# Editing a minibinder against Mini-ribonuclease 3

The starting design is an 82-residue minibinder that rests two of its helices against Mini-ribonuclease 3 from Bacillales. Every structure here is computed, and every change in binding reflects a model's assessment of the interface rather than a measurement.

Target sequence: MERVSKVIDPVISPVVPTDVPINMLSPVVLAYVGDAVFEIYIRQRLVAGFNRKPHELHRAATGYVSAAAQAKLLERWVPLLSEEEADIVRRGRNTKSGQPPKNADPADYRHATALECLVGHLYYHGQKERLEQLMDLAFVTNKQD

Starting binder: SLDEYAEILIEIMKRLNKISNKHPQFAEDVRAIRKLVNPAMRLVVNMALPGREPPEKIKELKELIKGAIKKLKDLERRVAGQ

Co-folded model of the target and the binder:
Amino acid sequence: MERVSKVIDPVISPVVPTDVPINMLSPVVLAYVGDAVFEIYIRQRLVAGFNRKPHELHRAATGYVSAAAQAKLLERWVPLLSEEEADIVRRGRNTKSGQPPKNADPADYRHATALECLVGHLYYHGQKERLEQLMDLAFVTNKQD
Amino acid sequence: SLDEYAEILIEIMKRLNKISNKHPQFAEDVRAIRKLVNPAMRLVVNMALPGREPPEKIKELKELIKGAIKKLKDLERRVAGQ
Repeated sequence: MERVSKVIDPVISPVVPTDVPINMLSPVVLAYVGDAVFEIYIRQRLVAGFNRKPHELHRAATGYVSAAAQAKLLERWVPLLSEEEADIVRRGRNTKSGQPPKNADPADYRHATALECLVGHLYYHGQKERLEQLMDLAFVTNKQD
Repeated sequence: SLDEYAEILIEIMKRLNKISNKHPQFAEDVRAIRKLVNPAMRLVVNMALPGREPPEKIKELKELIKGAIKKLKDLERRVAGQ
């Protein structure tokens, strides 16, 4: 039986066709989708450990999906981006978005939105291998100060 | 350690990206090195997943890294000789 949720790992699921050409999707719309794509990717990797209890999985996921965590991940991505990808990030960072949560640093929120914009872009353009490569960097452990 | 391998691979990825952007004539050489780096990073990530023990594939990871470093150093010498 298929899952009730339609949000699934982009490396498995094809993109649903859009009435608007993919190239015309705004950075805000790309980030909207990219938020879900990012989260399902993280959750599936955490579940791969099988022996984790749900509350441990939730706690672990929080450390990856927060605006601060995503901003740090984007810093890791920046030197690895093509010019096209860097442009997408820049457009996402410069877009008008909703107000950040009160507890979020506004710069972190803007950078997290930029990251999600690129994730959404890669998802819609079927760049599954590239998306996976960048997303996997979330799991490369670097000591954080 | 696993963290050290990850840092090495990220550095290789950064240097490959720089060559790819600045010296497009070496695109095939960059692609050949990425064929070693990408599987190596996948091994690192799979071994680093929360709750997992390091798999027996550490030897394979080391060989991929050694090969990638050797090819990168050779490529960088050729780029510098331009």

On binder helix 1, Ala6 meets target Val140 and Ile10 meets target Leu137. Binder Met13, Lys14 and Asn17 gather around target Leu80, with Asn17 also hydrogen-bonding to the nearby target backbone.

On binder helix 2, Asn38 hydrogen-bonds to target Gln133, Arg42 forms salt bridges with target Glu132 and Asp136, and Val45 and Leu49 lie against target Phe139. In the loop beyond, binder Pro50 and Arg52 touch target Leu46 and Ala48, respectively.

Each step edits the best design so far, and every edit is in the binder.

## Contacts along helices 1 and 2

Q: In step 1, is Ala48→Lys a predicted upgrade?

A: Yes, a predicted upgrade, and the edit is carried forward. On binder helix 2, Ala48 only grazes target Phe139, whereas lysine rests against target Val140. Lysine has a long hydrocarbon stem beneath its charge, which may reach nonpolar surface that alanine cannot. A salt bridge also appears between binder Glu7 and target Arg76, so the benefit may not be purely local.

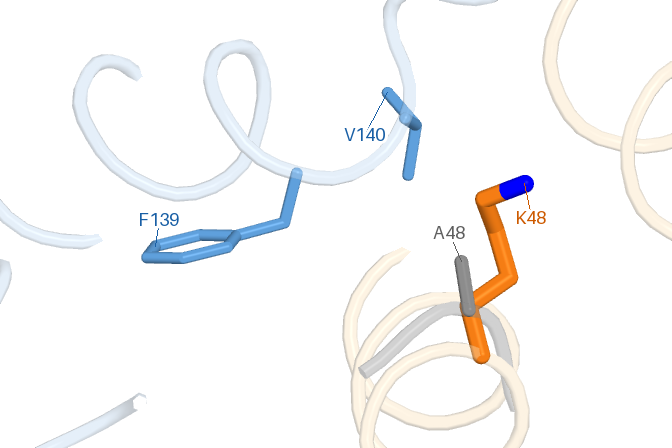
Binder Ala48→Lys beside target Phe139 and Val140, with the old side chain in gray, the new one in orange and target residues in blue. Here and below, any dashes link polar atoms that lie close in one sampled model; the description keeps to bonds found in a majority of the models.

Q: In step 2, is the binder expected to be worse than the best design so far after Asn17→Leu and Arg42→Asn?

A: Yes, it is predicted to bind far worse, and both edits are dropped. Binder Leu17 touches target Leu80 and Leu81, but its side chain cannot make asparagine's hydrogen bonds to the backbone of target Pro79 and Leu81. Binder Asn42 gives up the salt bridges to target Glu132 and Asp136, while also removing a positive charge near target Arg45. This step alone cannot divide the loss between the edits.

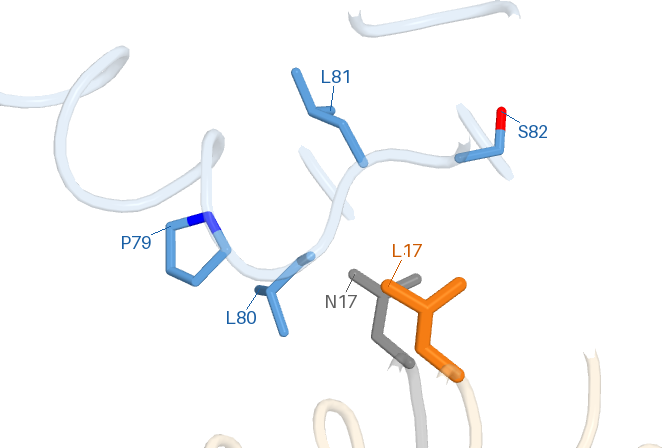
Binder Asn17→Leu with target Pro79, Leu80, Leu81 and Ser82.

Q: Up, down, or flat: predicted binding after Met13→Val in step 3?

A: Far down in the prediction, so methionine stays. Binder Met13, on helix 1, lies against target Leu80. The valine variant cannot be placed reliably, leaving its contacts unknown. A short, branched side chain may lack methionine's reach, and valine is also less suited to helices.

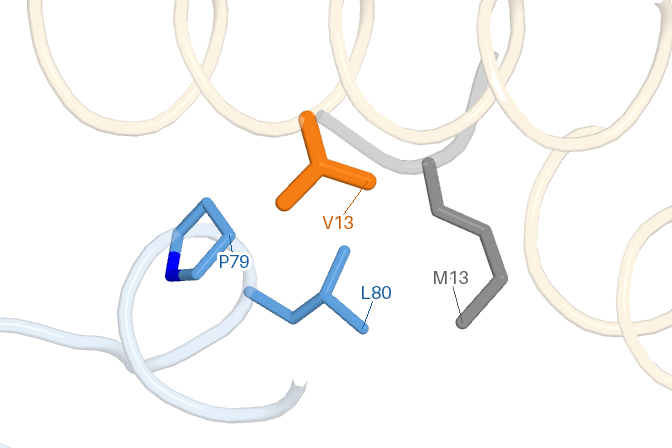
Binder Met13→Val with target Pro79 and Leu80.

Q: Weaker or stronger in the model: the binder with Asn46→Asp in step 4?

A: Neither; predicted binding is about the same, and the edit is not kept. Neither side chain makes a consistent contact with the target from this helix 2 position, which may be why adding a negative charge matters little here.

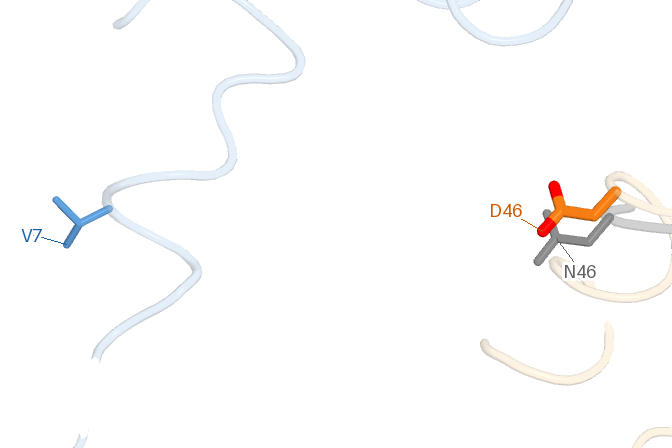
Binder Asn46→Asp with target Val7.

Q: In step 5, is the modelled interaction with the target likely to be reinforced by Arg34→Tyr?

A: Yes, it is predicted to be reinforced, and the edit joins Lys48 in the best design so far. Binder Arg34, on helix 2, has no settled partner, while tyrosine lies against target Gln133. The gain could come from that contact, from removing arginine's long, positively charged side chain, or from both.

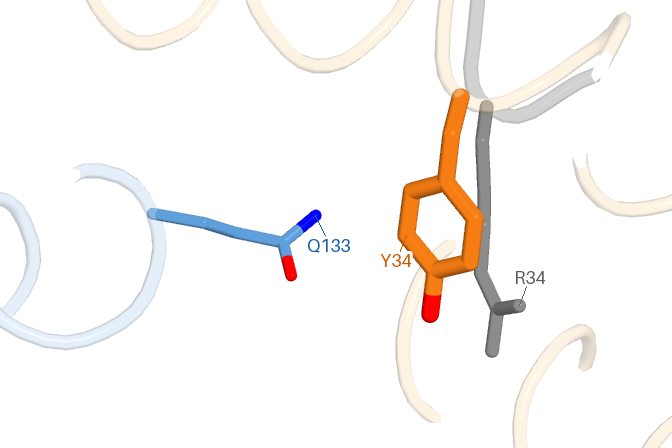
Binder Arg34→Tyr with target Gln133.

Q: For step 6, rank Val45→Asn against the best design so far: which is predicted to bind more strongly?

A: The best design so far is predicted to bind more strongly, so valine stays. Binder Val45 sits against target Asp136 and Phe139, and asparagine retains only the contact with Phe139. A polar amide is probably a poorer neighbour for that aromatic ring, since it sheds water without gaining a good hydrogen-bond partner.

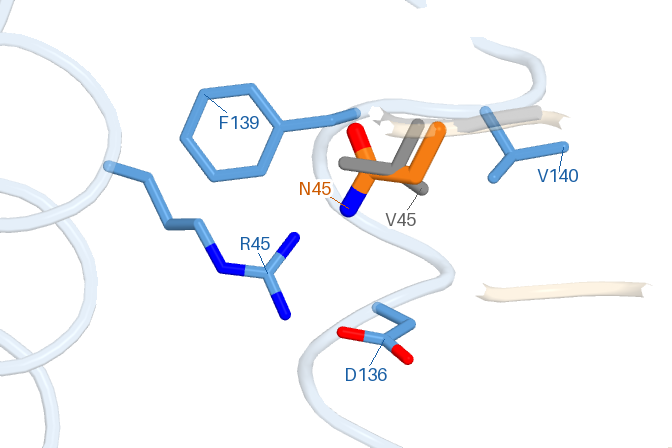
Binder Val45→Asn with target Arg45, Asp136, Phe139 and Val140.

## Around target Leu80 and Gln133

Q: In step 7, is Asn17→Asp together with Lys48→Asp a predicted upgrade?

A: No, it is a large predicted downgrade, and neither edit is kept. Beforehand, binder Asn17 hydrogen-bonds to the backbone of target Pro79 and Leu81, and binder Lys48 touches target Val140. Afterward, the pose is too uncertain to read. Aspartate lacks both asparagine's hydrogen-bond donor and lysine's long stem, so either edit could be responsible.

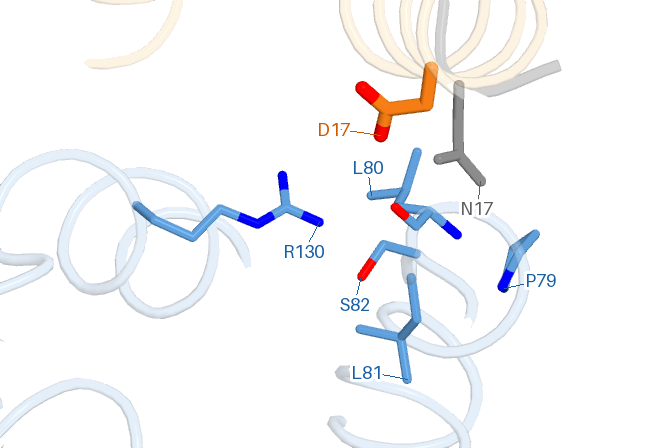
Binder Asn17→Asp with target Pro79, Leu80, Leu81, Ser82 and Arg130.

Q: In step 8, do Tyr34→Asn and Arg42→Asn give a worse predicted binder than the best design so far?

A: No, it is predicted to bind about the same, and the pair is not adopted. Binder Asn34 replaces tyrosine's packing against target Gln133 with a hydrogen bond, and binder Asn38 gains packing against the same residue. Binder Asn42 loses the salt bridges to target Glu132 and Asp136, along with the like-charge pairing with target Arg45.

Those bridges may be dispensable, or the other changes may compensate. This points toward Asn17→Leu as the costlier edit in step 2, though no variant isolates it.

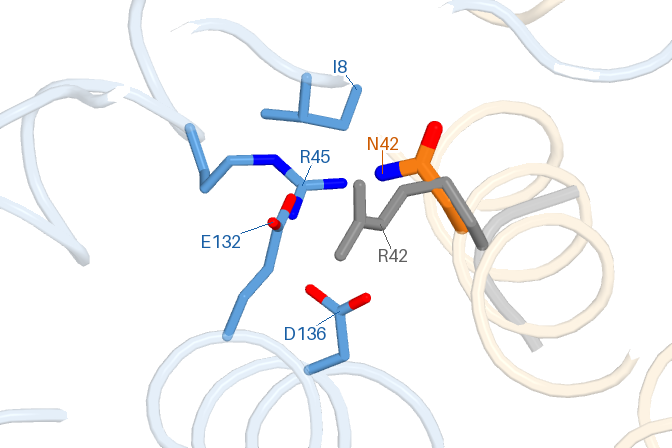
Binder Arg42→Asn with target Ile8, Arg45, Glu132 and Asp136.

Q: Up, down, or flat: computed binding after Asp3→His and Met13→Gln in step 9?

A: Computed binding is sharply down, and both edits are discarded. Binder position 3, early in helix 1, has no lasting target contact with either side chain. Binder Met13 spans target Leu80 and Gln133, whereas glutamine touches only Leu80. Glutamine is similar in length but polar, so lost hydrophobic packing is a plausible cause, although an effect of His3 cannot be excluded.

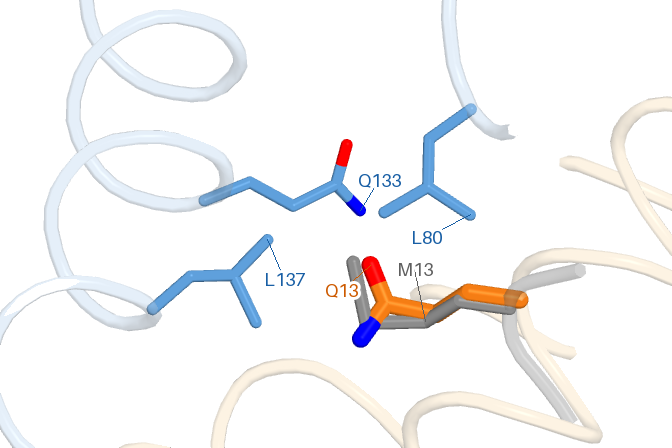
Binder Met13→Gln with target Leu80, Gln133 and Leu137.

## The interface rim and beyond

Q: Weaker or stronger in the model: the binder with Asn46→Asp and Val79→Ala in step 10?

A: Stronger in the model, and both edits are carried forward. Where binder Asn46 has no regular partner, Asp46 now forms a salt bridge with target Arg45. Binder position 79, on helix 3, makes no consistent target contact as valine or alanine.

The bridge is an appealing explanation, but Asn46→Asp alone neither forms it nor helps in step 4, before binder Tyr34 is present. Ala79 might act indirectly, so the gain belongs to the pair in this setting.

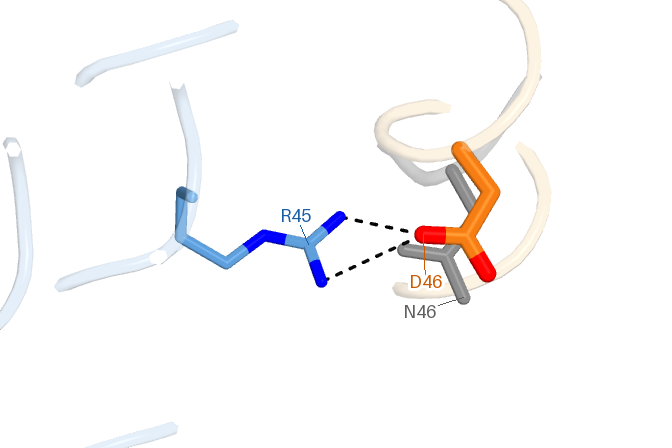
Binder Asn46→Asp with target Arg45.

Q: In step 11, is Gln25→Glu likely to reinforce the predicted interaction?

A: No, the predicted interaction is likely left as is, and glutamine stays. Binder position 25 lies in a loop, where neither side chain engages the target in a sustained way. The new charge appears to have nothing on the target close enough to attract or repel.

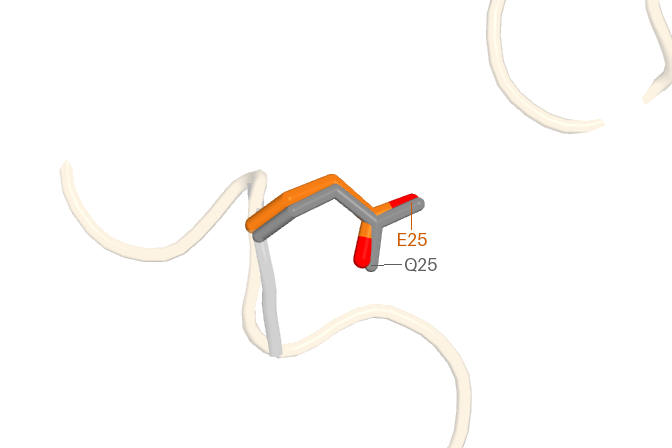
Binder Gln25→Glu, with no target residue near enough to be drawn.

Q: For step 12, rank Tyr34→Asp against the best design so far: which is expected to bind more strongly?

A: Neither; they look equivalent in the prediction, and tyrosine is retained. Binder Tyr34 rests against target Gln133, which aspartate only brushes. Since that packing can go at no clear cost, the gain in step 5 may owe more to removing arginine than to adding an aromatic ring.

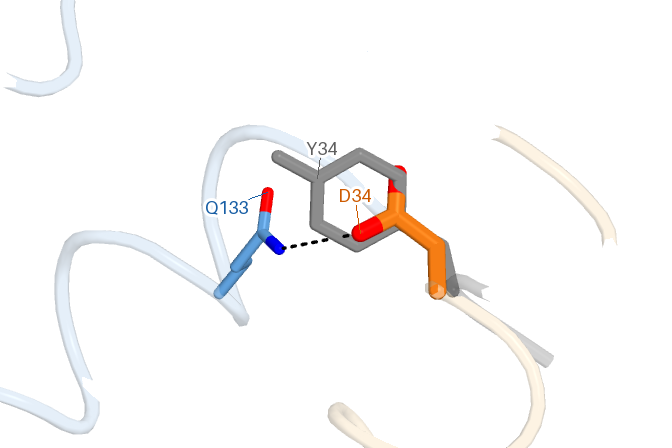
Binder Tyr34→Asp with target Gln133.

## Along the target helix from Glu129 to Val140

Q: In step 13, is Val45→Met with Leu49→His a predicted upgrade?

A: No, it is a large predicted downgrade, and both edits are dropped. Binder Met45 keeps valine's contact with target Asp136 but loses target Phe139. Binder His49 touches target Ala48, in place of leucine's contacts with target Arg45 and Phe139. The salt bridge from binder Asp46 to target Arg45 also disappears.

New contacts elsewhere (binder Asp3 with target Thr141, binder Ile10 with target Val140, binder Arg42 with target Glu132) do not make up the difference. Uncovering target Phe139 probably hurts, but neither edit can be singled out.

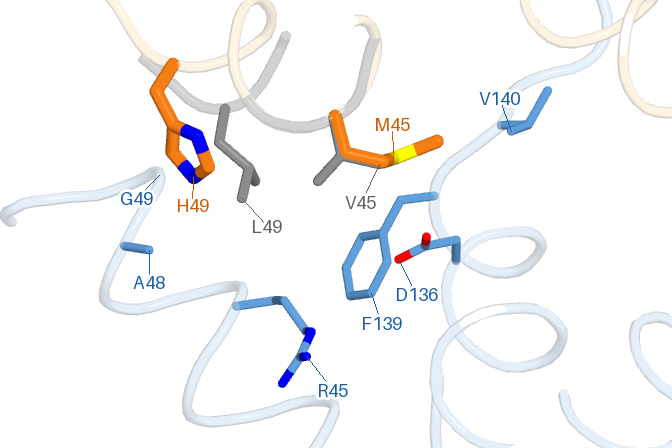
Binder Val45→Met and Leu49→His, with the old binder laid onto the new pose, near target Arg45, Ala48, Asp136 and Phe139.

Q: In step 14, is the binder expected to be worse than the best design so far after Met13→Thr?

A: Yes, it is predicted to bind far worse, so methionine stays. Threonine keeps the contact with target Leu80 but loses target Gln133, and binder Ile10 loses its contact with target Arg76. Taken with the valine and glutamine variants, this suggests that the site needs length and nonpolar character together.

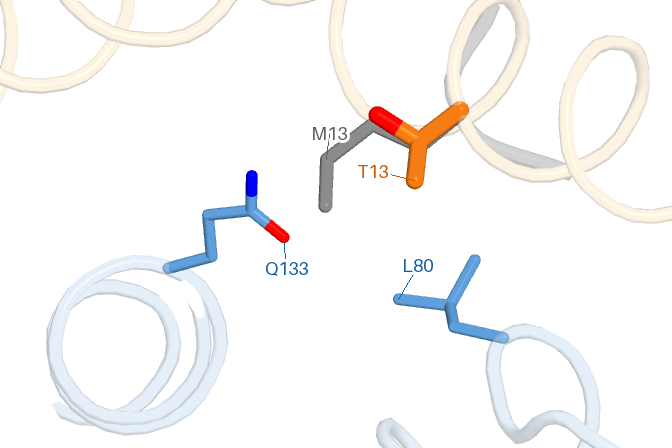
Binder Met13→Thr with target Leu80 and Gln133.

Q: Up, down, or flat: modelled binding after Asn38→Arg in step 15?

A: Modelled binding is down, and the edit is not kept. Binder Asn38 hydrogen-bonds to target Gln133, while arginine instead forms a salt bridge with target Glu129. A charge pair made by a long, flexible side chain may be worth less here than a compact, well-placed hydrogen bond.

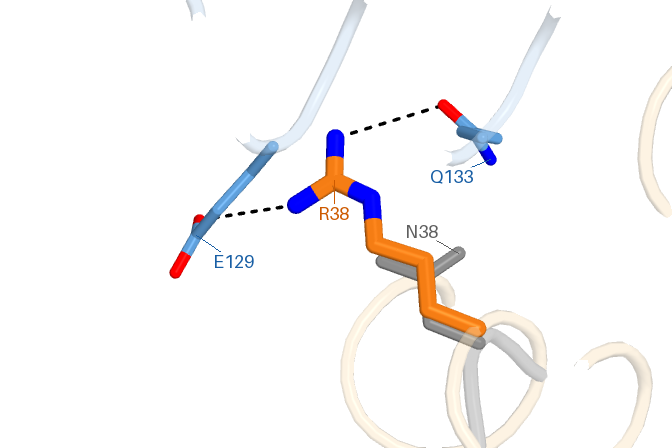
Binder Asn38→Arg with target Glu129 and Gln133.

Q: Weaker or stronger in the model: the binder with Met41→Phe in step 16?

A: Much weaker in the model, so methionine stays. Binder Met41, on helix 2, touches target Val140, and phenylalanine adds target Asp136 and Leu137. Elsewhere, binder Val45 gains a contact with target Arg45, and binder Ile10 loses one with target Arg76. These contacts do not explain so large a drop. Perhaps the rigid ring disturbs how the helices settle against the target.

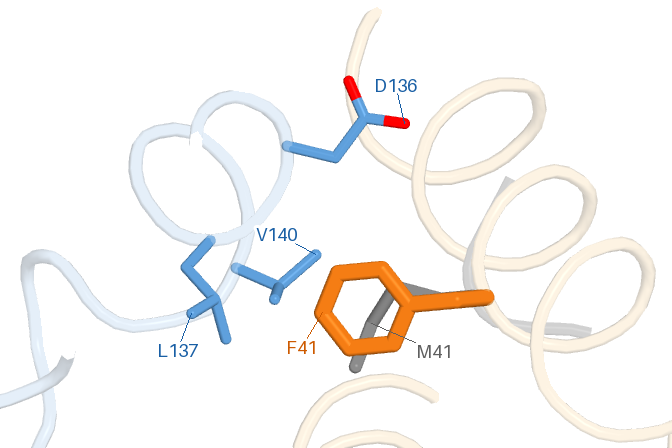
Binder Met41→Phe with target Asp136, Leu137 and Val140.

## The whole interface

The best design overall comes from step 10 and carries Arg34→Tyr, Asn46→Asp, Ala48→Lys and Val79→Ala. It is predicted to bind far better than the starting design, and its interface is modelled with confidence.

Final binder: SLDEYAEILIEIMKRLNKISNKHPQFAEDVRAIYKLVNPAMRLVVDMKLPGREPPEKIKELKELIKGAIKKLKDLERRAAGQ

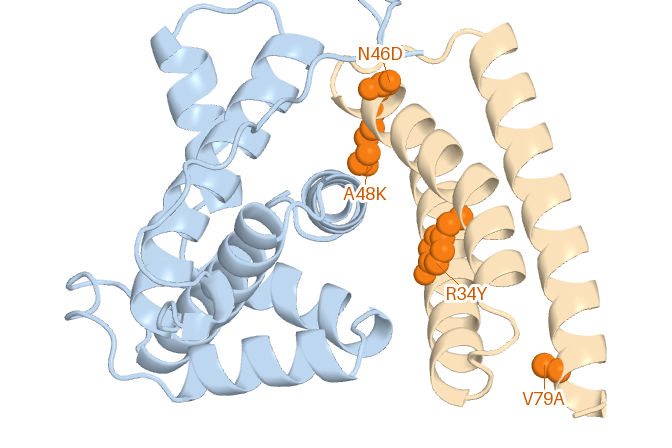
The whole final complex, with the target in pale blue, the binder in pale orange and the side chains that differ from the start as orange spheres.

On binder helix 1, the predictions favor a long, flexible, nonpolar methionine at 13, against target Leu80 and Gln133. They also favor asparagine at 17 for hydrogen bonds to the target backbone, although that evidence comes from paired edits.

On binder helix 2, they favor a compact amide at 38 for target Gln133, methionine at 41 and lysine at 48 for target Val140, and nonpolar valine at 45 and probably leucine at 49 for target Phe139. Aspartate at 46, facing target Arg45, is favored alongside binder Ala79 and Tyr34. Binder position 34 appears to accept several replacements for arginine, and loop position 25 tolerates a negative charge.

The predictions argue against short or polar side chains at binder position 13, arginine at 38, a bulky ring at 41, and polar replacements facing target Phe139. They favor preserving this close fit over trading it for extra contacts or a new salt bridge.